# Antibody variants against a putative acetyltransferase from Bdellovibrio

The target, a putative acetyltransferase from Bdellovibrio (residues unprefixed): MKVENRLNDKFVLAIPGAGEGVLSYRRGRNNALDLYSTVVPEAARGQNLGDKLVRAALDFAKQEGVKVIPTCPYVAHWFSKHPEESGMLL

The starting antibody Fv (heavy chain H: and light chain L:, each numbered sequentially): VH: EVQLVQSGAEVKKPGESLKISCKGSGYISTLDFIGWVRQMPGKGLEWMGMIIPLISYTRYSPSFQGQVTISADKSITTAYLQWSSLKASDTAMYYCARYSLTDEGNTVDPWGQGTLVTVSS VL: DIVMTQTPLSSPVTLGQPASISCRSSQSLLDDYGNDSLSWLQQRPGQPPRLLIYKASSRASGVPDRFSGSGAGTDFTLKISRVEAEDVGVYYCMQFAFIPFTFGGGTKVEIK

The two are predicted to dock like this:
Amino acid sequence: MKVENRLNDKFVLAIPGAGEGVLSYRRGRNNALDLYSTVVPEAARGQNLGDKLVRAALDFAKQEGVKVIPTCPYVAHWFSKHPEESGMLL
Amino acid sequence: EVQLVQSGAEVKKPGESLKISCKGSGYISTLDFIGWVRQMPGKGLEWMGMIIPLISYTRYSPSFQGQVTISADKSITTAYLQWSSLKASDTAMYYCARYSLTDEGNTVDPWGQGTLVTVSS
Amino acid sequence: DIVMTQTPLSSPVTLGQPASISCRSSQSLLDDYGNDSLSWLQQRPGQPPRLLIYKASSRASGVPDRFSGSGAGTDFTLKISRVEAEDVGVYYCMQFAFIPFTFGGGTKVEIK
Repeated sequence: MKVENRLNDKFVLAIPGAGEGVLSYRRGRNNALDLYSTVVPEAARGQNLGDKLVRAALDFAKQEGVKVIPTCPYVAHWFSKHPEESGMLL
Repeated sequence: EVQLVQSGAEVKKPGESLKISCKGSGYISTLDFIGWVRQMPGKGLEWMGMIIPLISYTRYSPSFQGQVTISADKSITTAYLQWSSLKASDTAMYYCARYSLTDEGNTVDPWGQGTLVTVSS
Repeated sequence: DIVMTQTPLSSPVTLGQPASISCRSSQSLLDDYGNDSLSWLQQRPGQPPRLLIYKASSRASGVPDRFSGSGAGTDFTLKISRVEAEDVGVYYCMQFAFIPFTFGGGTKVEIK
């Protein structure tokens, strides 16, 4: 499974038989990725898909040399579980 | 079994600084957030902001951005709400609350008992 | 920011009669797990807020079954089937779907 970045819109992970996991974003201050909505289909919960979406967003932010803003509470909570990535927070 | 105990009431004059505390006791998860809520006399609840204590990361409501500072100590058991220069309009009750975010639902409990801050000349 | 609109502002009720409180959000509160991220809080006179209902319809521990929550998406309701004297206070809805979190304006329940 591979996360697609639809530039300046969303990260998408298609899940066979279960729909799409989506992490929506927009540009915020300092050109940061404002990660404002995460949706994981009910049929695909428990497959750690939110983690894959957030990691793809972080990889993209690192490539661009920008930070992220965790407007989505799921993303904010993800950082509490992965404190080693907290340097990526604006 | 988790309790949040806030520091005592404060009577201050405009221009003075203040730092109030919210200490967790009992069972505490490092994954939880601590939020601060203002209630002005006779008014409703206003979300001020929150901290993720483990990583010292804060988010503020736009209305409170730049007006207060939220922090936590290194032990992550105590969160703080702080003003560099109080105004009479800061007179209010201030609550802290624990936010637990899980796949079984987001909850906001427990709440601290409140800290009354009175600012008058 | 998500705007939370509560009605009514005040709900005077006769002891033993039902009360119903409405909360409407400016956008869907469906969270990342498919839960409606809407809580109901009770604040008795002189006390801190207390969690009554989370994810729209789940009662918190120790909350009597006369309290029930319903609704989805943008429209939510808290019902008290038989109001008791201890239910006097202000009730708030609160959303946890998006930062910044926001409260409704509150509904005062009182005995007439």

Every structure and every gain, loss or tie in binding below is computed rather than measured.

## Mutant 1

Is H:F33L beneficial, detrimental or neutral?

Detrimental, by prediction. In the starting design, the first template, H:Phe33 of CDR-H1 lies against Ala76 and His77 on a target helix. The mutant cannot be placed reliably, perhaps because leucine lacks the ring's broad face.

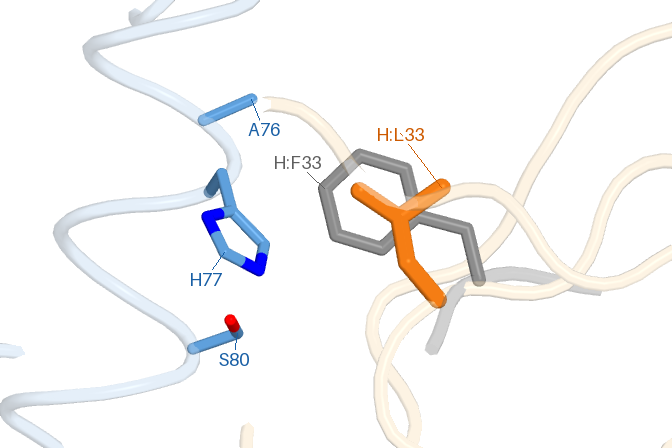
H:F33L beside Ala76, His77 and Ser80, with the old side chain gray, the new one orange and target residues blue. Dashes in these pictures mark polar contacts in a single prediction; a bond that most other predictions lack is treated as absent in the text.

## Mutant 2

Would H:F33L, H:I55L, L:F96L and L:F98Y together leave binding unaffected?

No, predicted binding drops. In the template, H:Ile55 meets Phe79, Pro83 and Ser86, while both light-chain phenylalanines only graze the target. No dependable complex emerges, and since H:F33L hurts alone, the others cannot be judged.

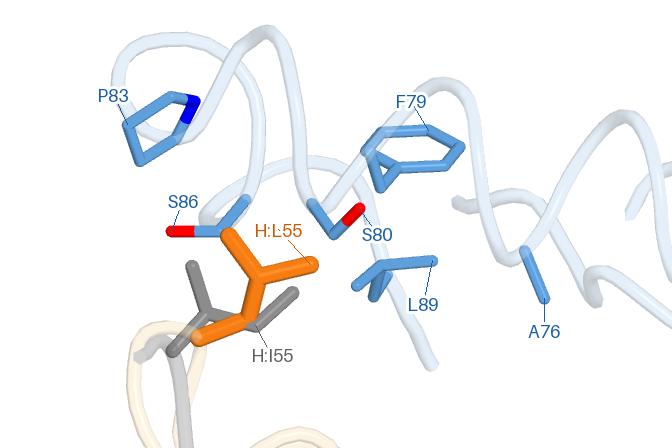
H:I55L overlaid on the template's pose, near Phe79, Pro83 and Ser86.

## Mutant 3

What is the call on L:D32E: keep, cut or indifferent?

Keep; predicted binding improves greatly, and this becomes the template. In CDR-L1, L:Glu32 retains aspartate's packing against Thr38 and Tyr74 and adds backbone-to-backbone hydrogen bonds with Thr38 and Val40, though L:Tyr33 leaves Tyr74. The longer side chain may let the loop's main chain settle against the target's strand.

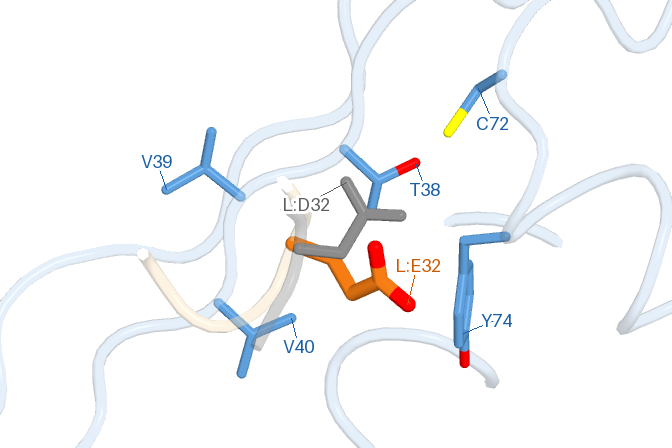
L:D32E beside Thr38, Val40 and Tyr74.

## Mutant 4

Do H:L31Y and H:I55K make the antibody stickier?

No, far less sticky in the prediction, with no trustworthy placement. The template's H:Leu31 rests on His77, Ser80 and Lys81. Tyrosine may crowd that helix, or lysine may bring an unwelcome charge to H:Ile55's largely nonpolar site.

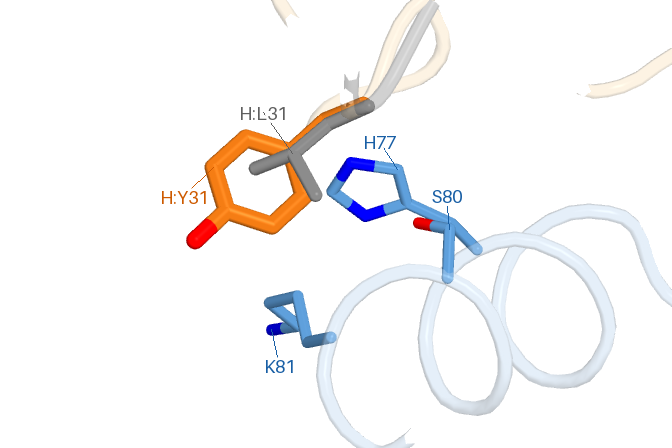
H:L31Y overlaid on the template's pose, near His77, Ser80 and Lys81.

## Mutant 5

Are H:L31E, L:E32L, L:Y33W and L:I99T jointly beneficial, detrimental or neutral?

Detrimental, as modelled. H:Glu31 gains a backbone hydrogen bond to Ser80 but leaves His77. L:Leu32 keeps the backbone bonds, L:Trp33 shifts its packing from Arg45 to Tyr74, and L:Thr99 trades packing on Thr71 and Pro73 for a hydrogen bond to Thr71's backbone. Elsewhere, H:Arg59 loses its bond to Pro70. These exchanges single out no cause.

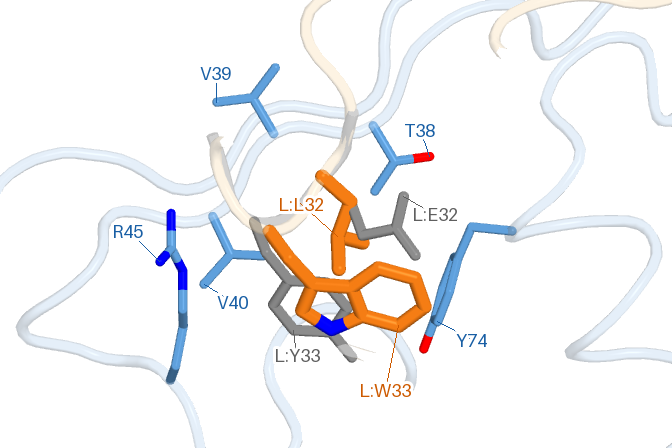
L:E32L and L:Y33W beside Thr38, Val40, Arg45 and Tyr74.

## Mutant 6

Is it true that L:E32D with L:F98Y would leave binding unchanged?

No, computed binding falls sharply, and the complex is uncertain. Undoing mutant 3 plausibly costs the backbone bonds to Thr38 and Val40. The effect of adding a hydroxyl to L:Phe98, which leans on Tyr36, cannot be separated out.

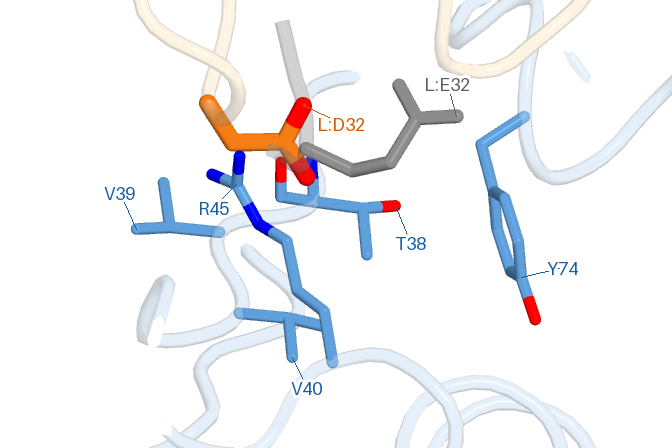
L:E32D beside Thr38, Val40 and Tyr74.

## Mutant 7

Keep, cut or indifferent for H:R59S?

Cut; predicted binding worsens greatly. H:Arg59 in CDR-H2 hydrogen-bonds to Pro70's backbone, whereas serine, probably too short, makes no lasting contact. The loss spreads: H:Ile52 leaves Ser80, H:Leu101 leaves Pro73, and H:Tyr57 loses its bond to Leu90's backbone.

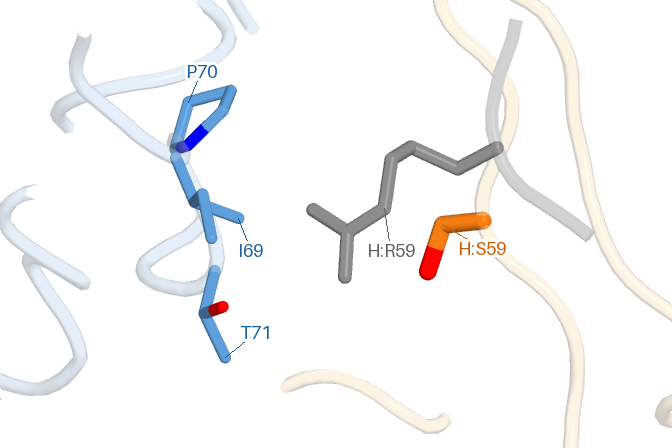
H:R59S beside Ile69, Pro70 and Thr71.

## Mutant 8

Does H:L31D make the antibody stickier?

No, it is predicted to be about equally sticky, so the template stays. Aspartate preserves leucine's packing and adds a hydrogen bond to His77 and a salt bridge with Lys81. The cost of stripping water from its charge may cancel those gains.

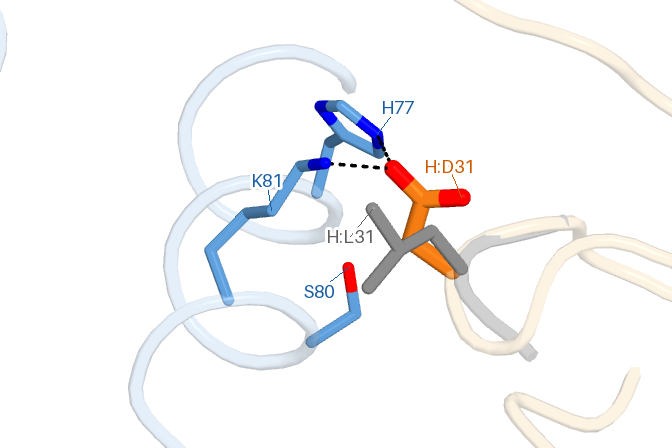
H:L31D beside His77, Ser80 and Lys81.

## Mutant 9

Which label fits H:L31Q with L:F101Y: beneficial, detrimental or neutral?

Strongly detrimental, by prediction. Glutamine replaces the leucine on the helix, and tyrosine adds a hydroxyl to the CDR-L3 ring resting on Pro73. That hydroxyl may suit a nonpolar contact poorly, but without a reliable structure either mutation could be responsible.

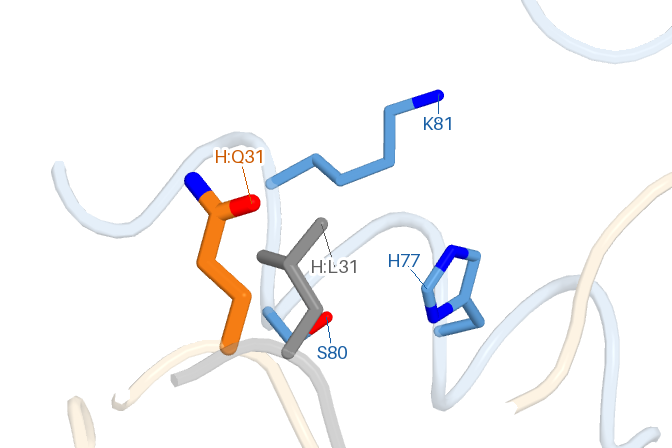
H:L31Q beside His77, Ser80 and Lys81.

## Mutant 10

Would H:I55W leave binding unaffected?

No, predicted binding drops steeply, and no convincing bound arrangement appears. Isoleucine in CDR-H2 fits against Phe79, Pro83 and Ser86, where tryptophan's double ring is probably too bulky.

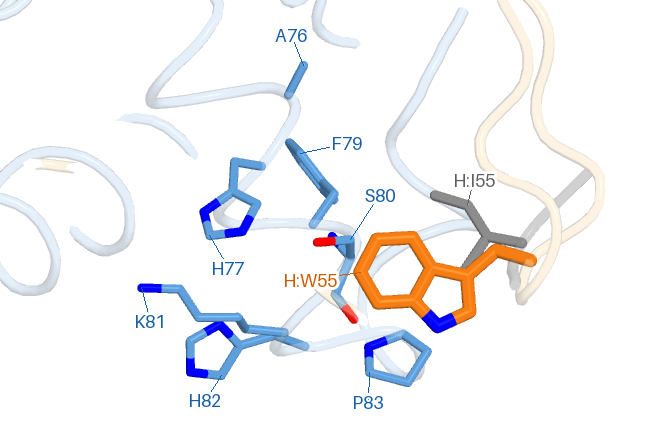
H:I55W overlaid on the template's pose, near Phe79, Ser80 and Pro83.

## Mutant 11

What is the call on L:I99V with L:F101W: keep, cut or indifferent?

Cut; modelled binding is much worse. L:Ile99 pairs its backbone with Thr71's and touches Thr71 and Pro73, while valine merely brushes Thr71. L:Trp101 still meets Pro73. Either the smaller valine or the larger ring could be unseating CDR-L3.

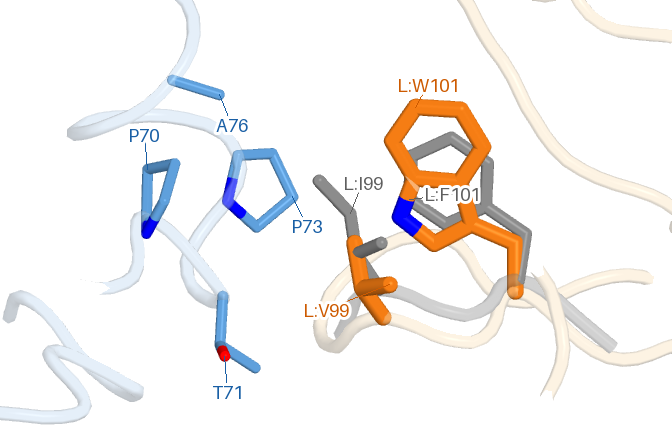
L:I99V and L:F101W beside Thr71 and Pro73.

## Mutant 12

Does H:F33L make the current template stickier?

No, it is predicted to be less sticky. Phenylalanine covers Ala76 and His77, but leucine holds no stable contact. The ring seems to matter even with L:Glu32 in place.

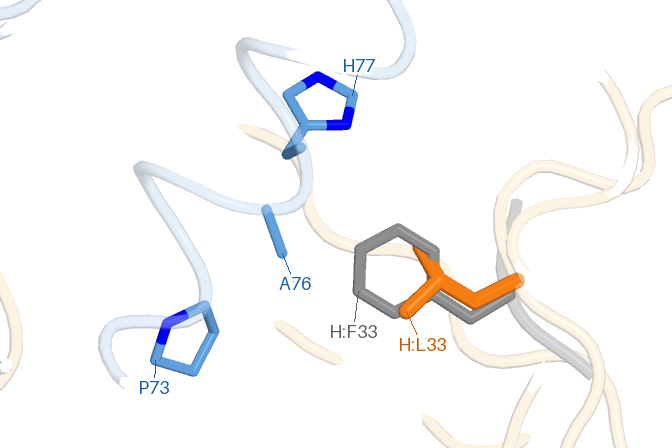
H:F33L beside Pro73, Ala76 and His77.

## Mutant 13

Is H:L54V with L:F98Q beneficial, detrimental or neutral?

Beneficial, by prediction, and both enter the template. H:Val54 sits against Ser80, where leucine reached Pro83. L:Gln98 keeps phenylalanine's contact with Tyr36 and adds Thr71. A flexible, polar side chain may suit these hydroxyl-bearing neighbours, though either mutation could supply the gain.

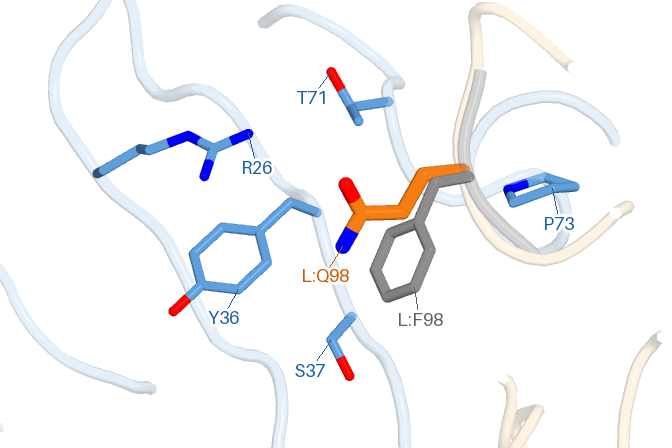
L:F98Q beside Tyr36, Ser37 and Thr71.

## Mutant 14

Is it true that H:L31D would leave this template's binding unaffected?

Yes, predicted binding is essentially unchanged, and the mutation is not adopted. Leucine touches Ser80 and Lys81, while aspartate touches His77 and Lys81, here without a salt bridge. It looks like an even trade.

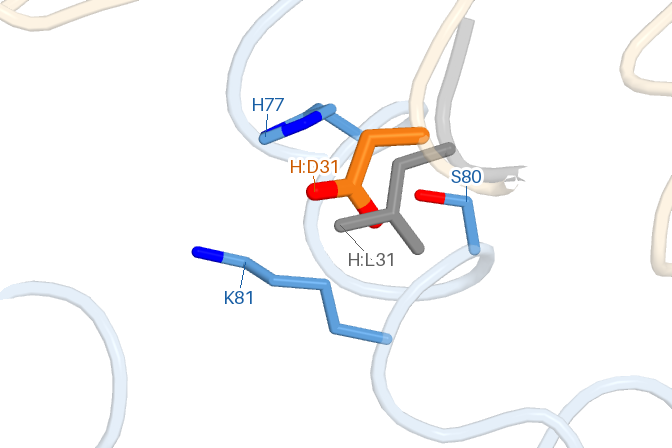
H:L31D beside His77, Ser80 and Lys81.

## Mutant 15

Keep, cut or indifferent for L:F96L?

Indifferent; computed binding is flat, and the template stands. Both side chains only skim Pro73, so this CDR-L3 position probably contributes little directly.

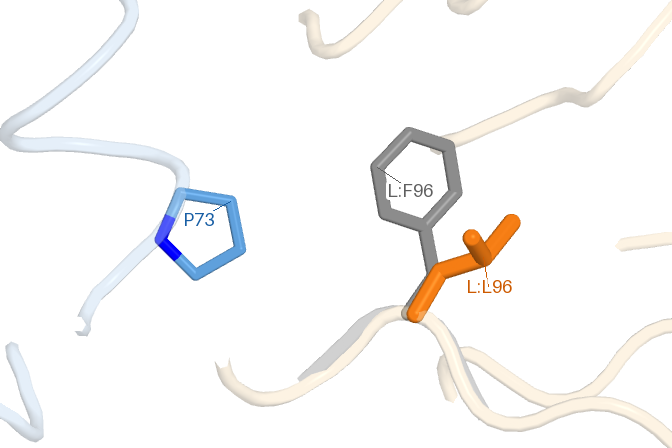
L:F96L beside Pro73.

## Mutant 16

Do H:L31D, H:L101T, H:N106L and L:F96L together make the antibody stickier?

Yes, stickier as modelled, and all four join the template. H:Asp31 hydrogen-bonds to His77 and forms a salt bridge with Lys81, while L:Leu96 remains peripheral. In CDR-H3, H:Thr101 keeps His77 but gives up Pro73, which H:Leu106 now covers where asparagine made no persistent contact.

Because H:L31D and L:F96L are each neutral alone, the CDR-H3 pair is the likelier source, perhaps by matching polar threonine to histidine and nonpolar leucine to proline. Neither is tested alone, and all four may cooperate.

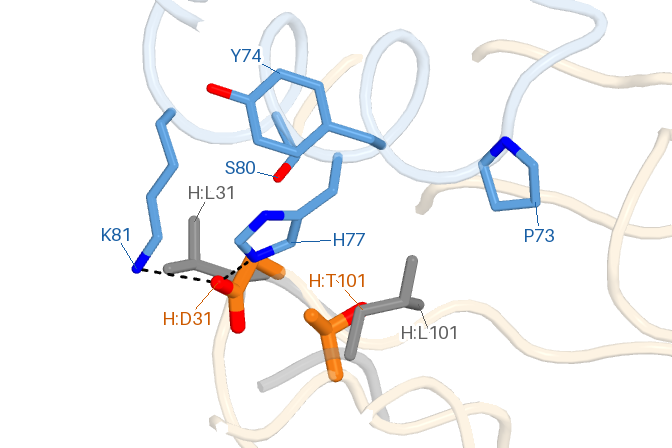
H:L31D and H:L101T beside Pro73, His77 and Lys81.

## Mutant 17

Which label fits H:R59L with L:Q98W: beneficial, detrimental or neutral?

Strongly detrimental, by prediction. H:Leu59 touches Pro70, but its side chain cannot donate arginine's hydrogen bond. L:Trp98 keeps Tyr36 and swaps Thr71 for Ser37. The bonds from H:Asp31 to His77 and from L:Ile99 to Thr71 also vanish, suggesting a wider shift.

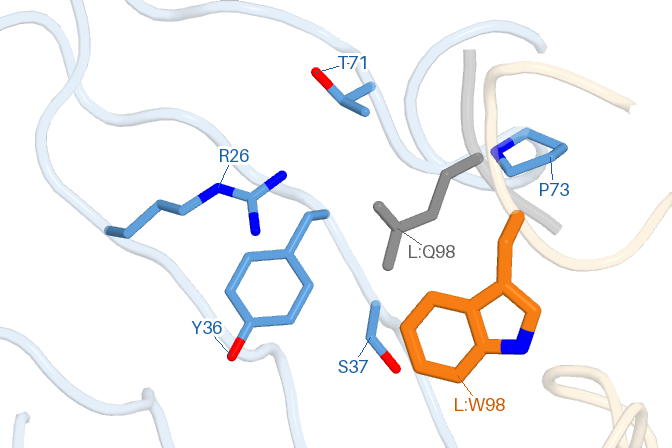
L:Q98W beside Tyr36, Ser37 and Thr71.

## Mutant 18

Would H:F33V, L:Y33A, L:Q98W and L:I99N leave binding unaffected?

No, predicted binding falls greatly, with no credible complex. The mutations remove the rings that meet Ala76, His77 and Arg45, and alter both side chains resting on Thr71. Losing H:Phe33 probably contributes, given H:F33L, but the shares are unknown.

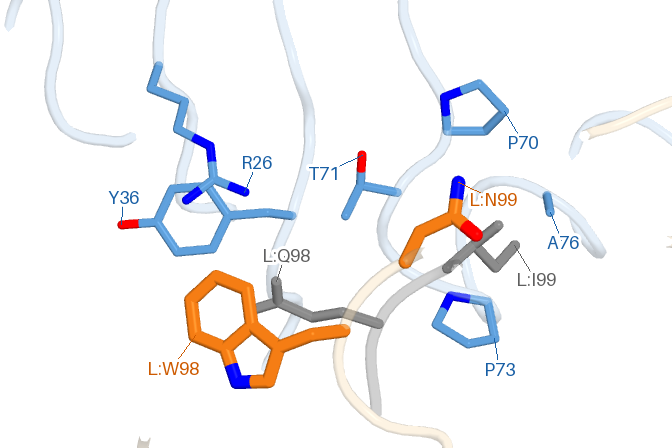
L:Q98W and L:I99N overlaid on the template's pose, near Tyr36, Thr71 and Pro73.

## What does this target want from a binder?

Mutant 16 ranks best overall, with a confidently modelled interface and far better predicted binding than the start. It carries H:L31D, H:L54V, H:L101T, H:N106L, L:D32E, L:F96L and L:F98Q.

Its sequence: VH: EVQLVQSGAEVKKPGESLKISCKGSGYISTDDFIGWVRQMPGKGLEWMGMIIPVISYTRYSPSFQGQVTISADKSITTAYLQWSSLKASDTAMYYCARYSTTDEGLTVDPWGQGTLVTVSS VL: DIVMTQTPLSSPVTLGQPASISCRSSQSLLDEYGNDSLSWLQQRPGQPPRLLIYKASSRASGVPDRFSGSGAGTDFTLKISRVEAEDVGVYYCMQLAQIPFTFGGGTKVEIK

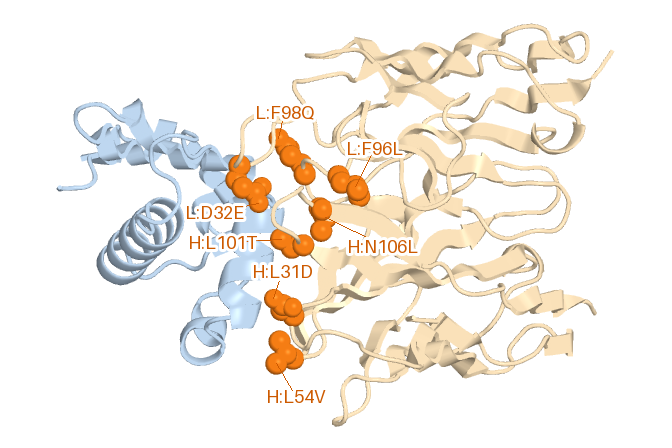
The whole complex, with the target pale blue, the antibody pale orange and side chains that differ from the start as orange spheres.

Along the target's helical face, the predictions favor an aromatic H:Phe33 against Ala76 and His77, and a compact, nonpolar H:Ile55 against Phe79 and Pro83. Nearby, they favor a long hydrogen-bond donor, H:Arg59, reaching Pro70's backbone. In the light chain, they strongly prefer L:Glu32 to aspartate, apparently for its backbone pairing with Thr38 and Val40.

With less certainty, since the evidence comes from combined mutations, they favor L:Ile99 paired with Thr71, a polar L:Gln98 by Tyr36, small side chains at H:Val54 and H:Thr101, and nonpolar cover for Pro73 from H:Leu106 and L:Phe101.

They count against trading H:Phe33's ring for leucine, enlarging H:Ile55 to tryptophan, or shortening H:Arg59. Added polar contacts need not help either: H:L31D alone leaves predicted binding level even when its salt bridge forms.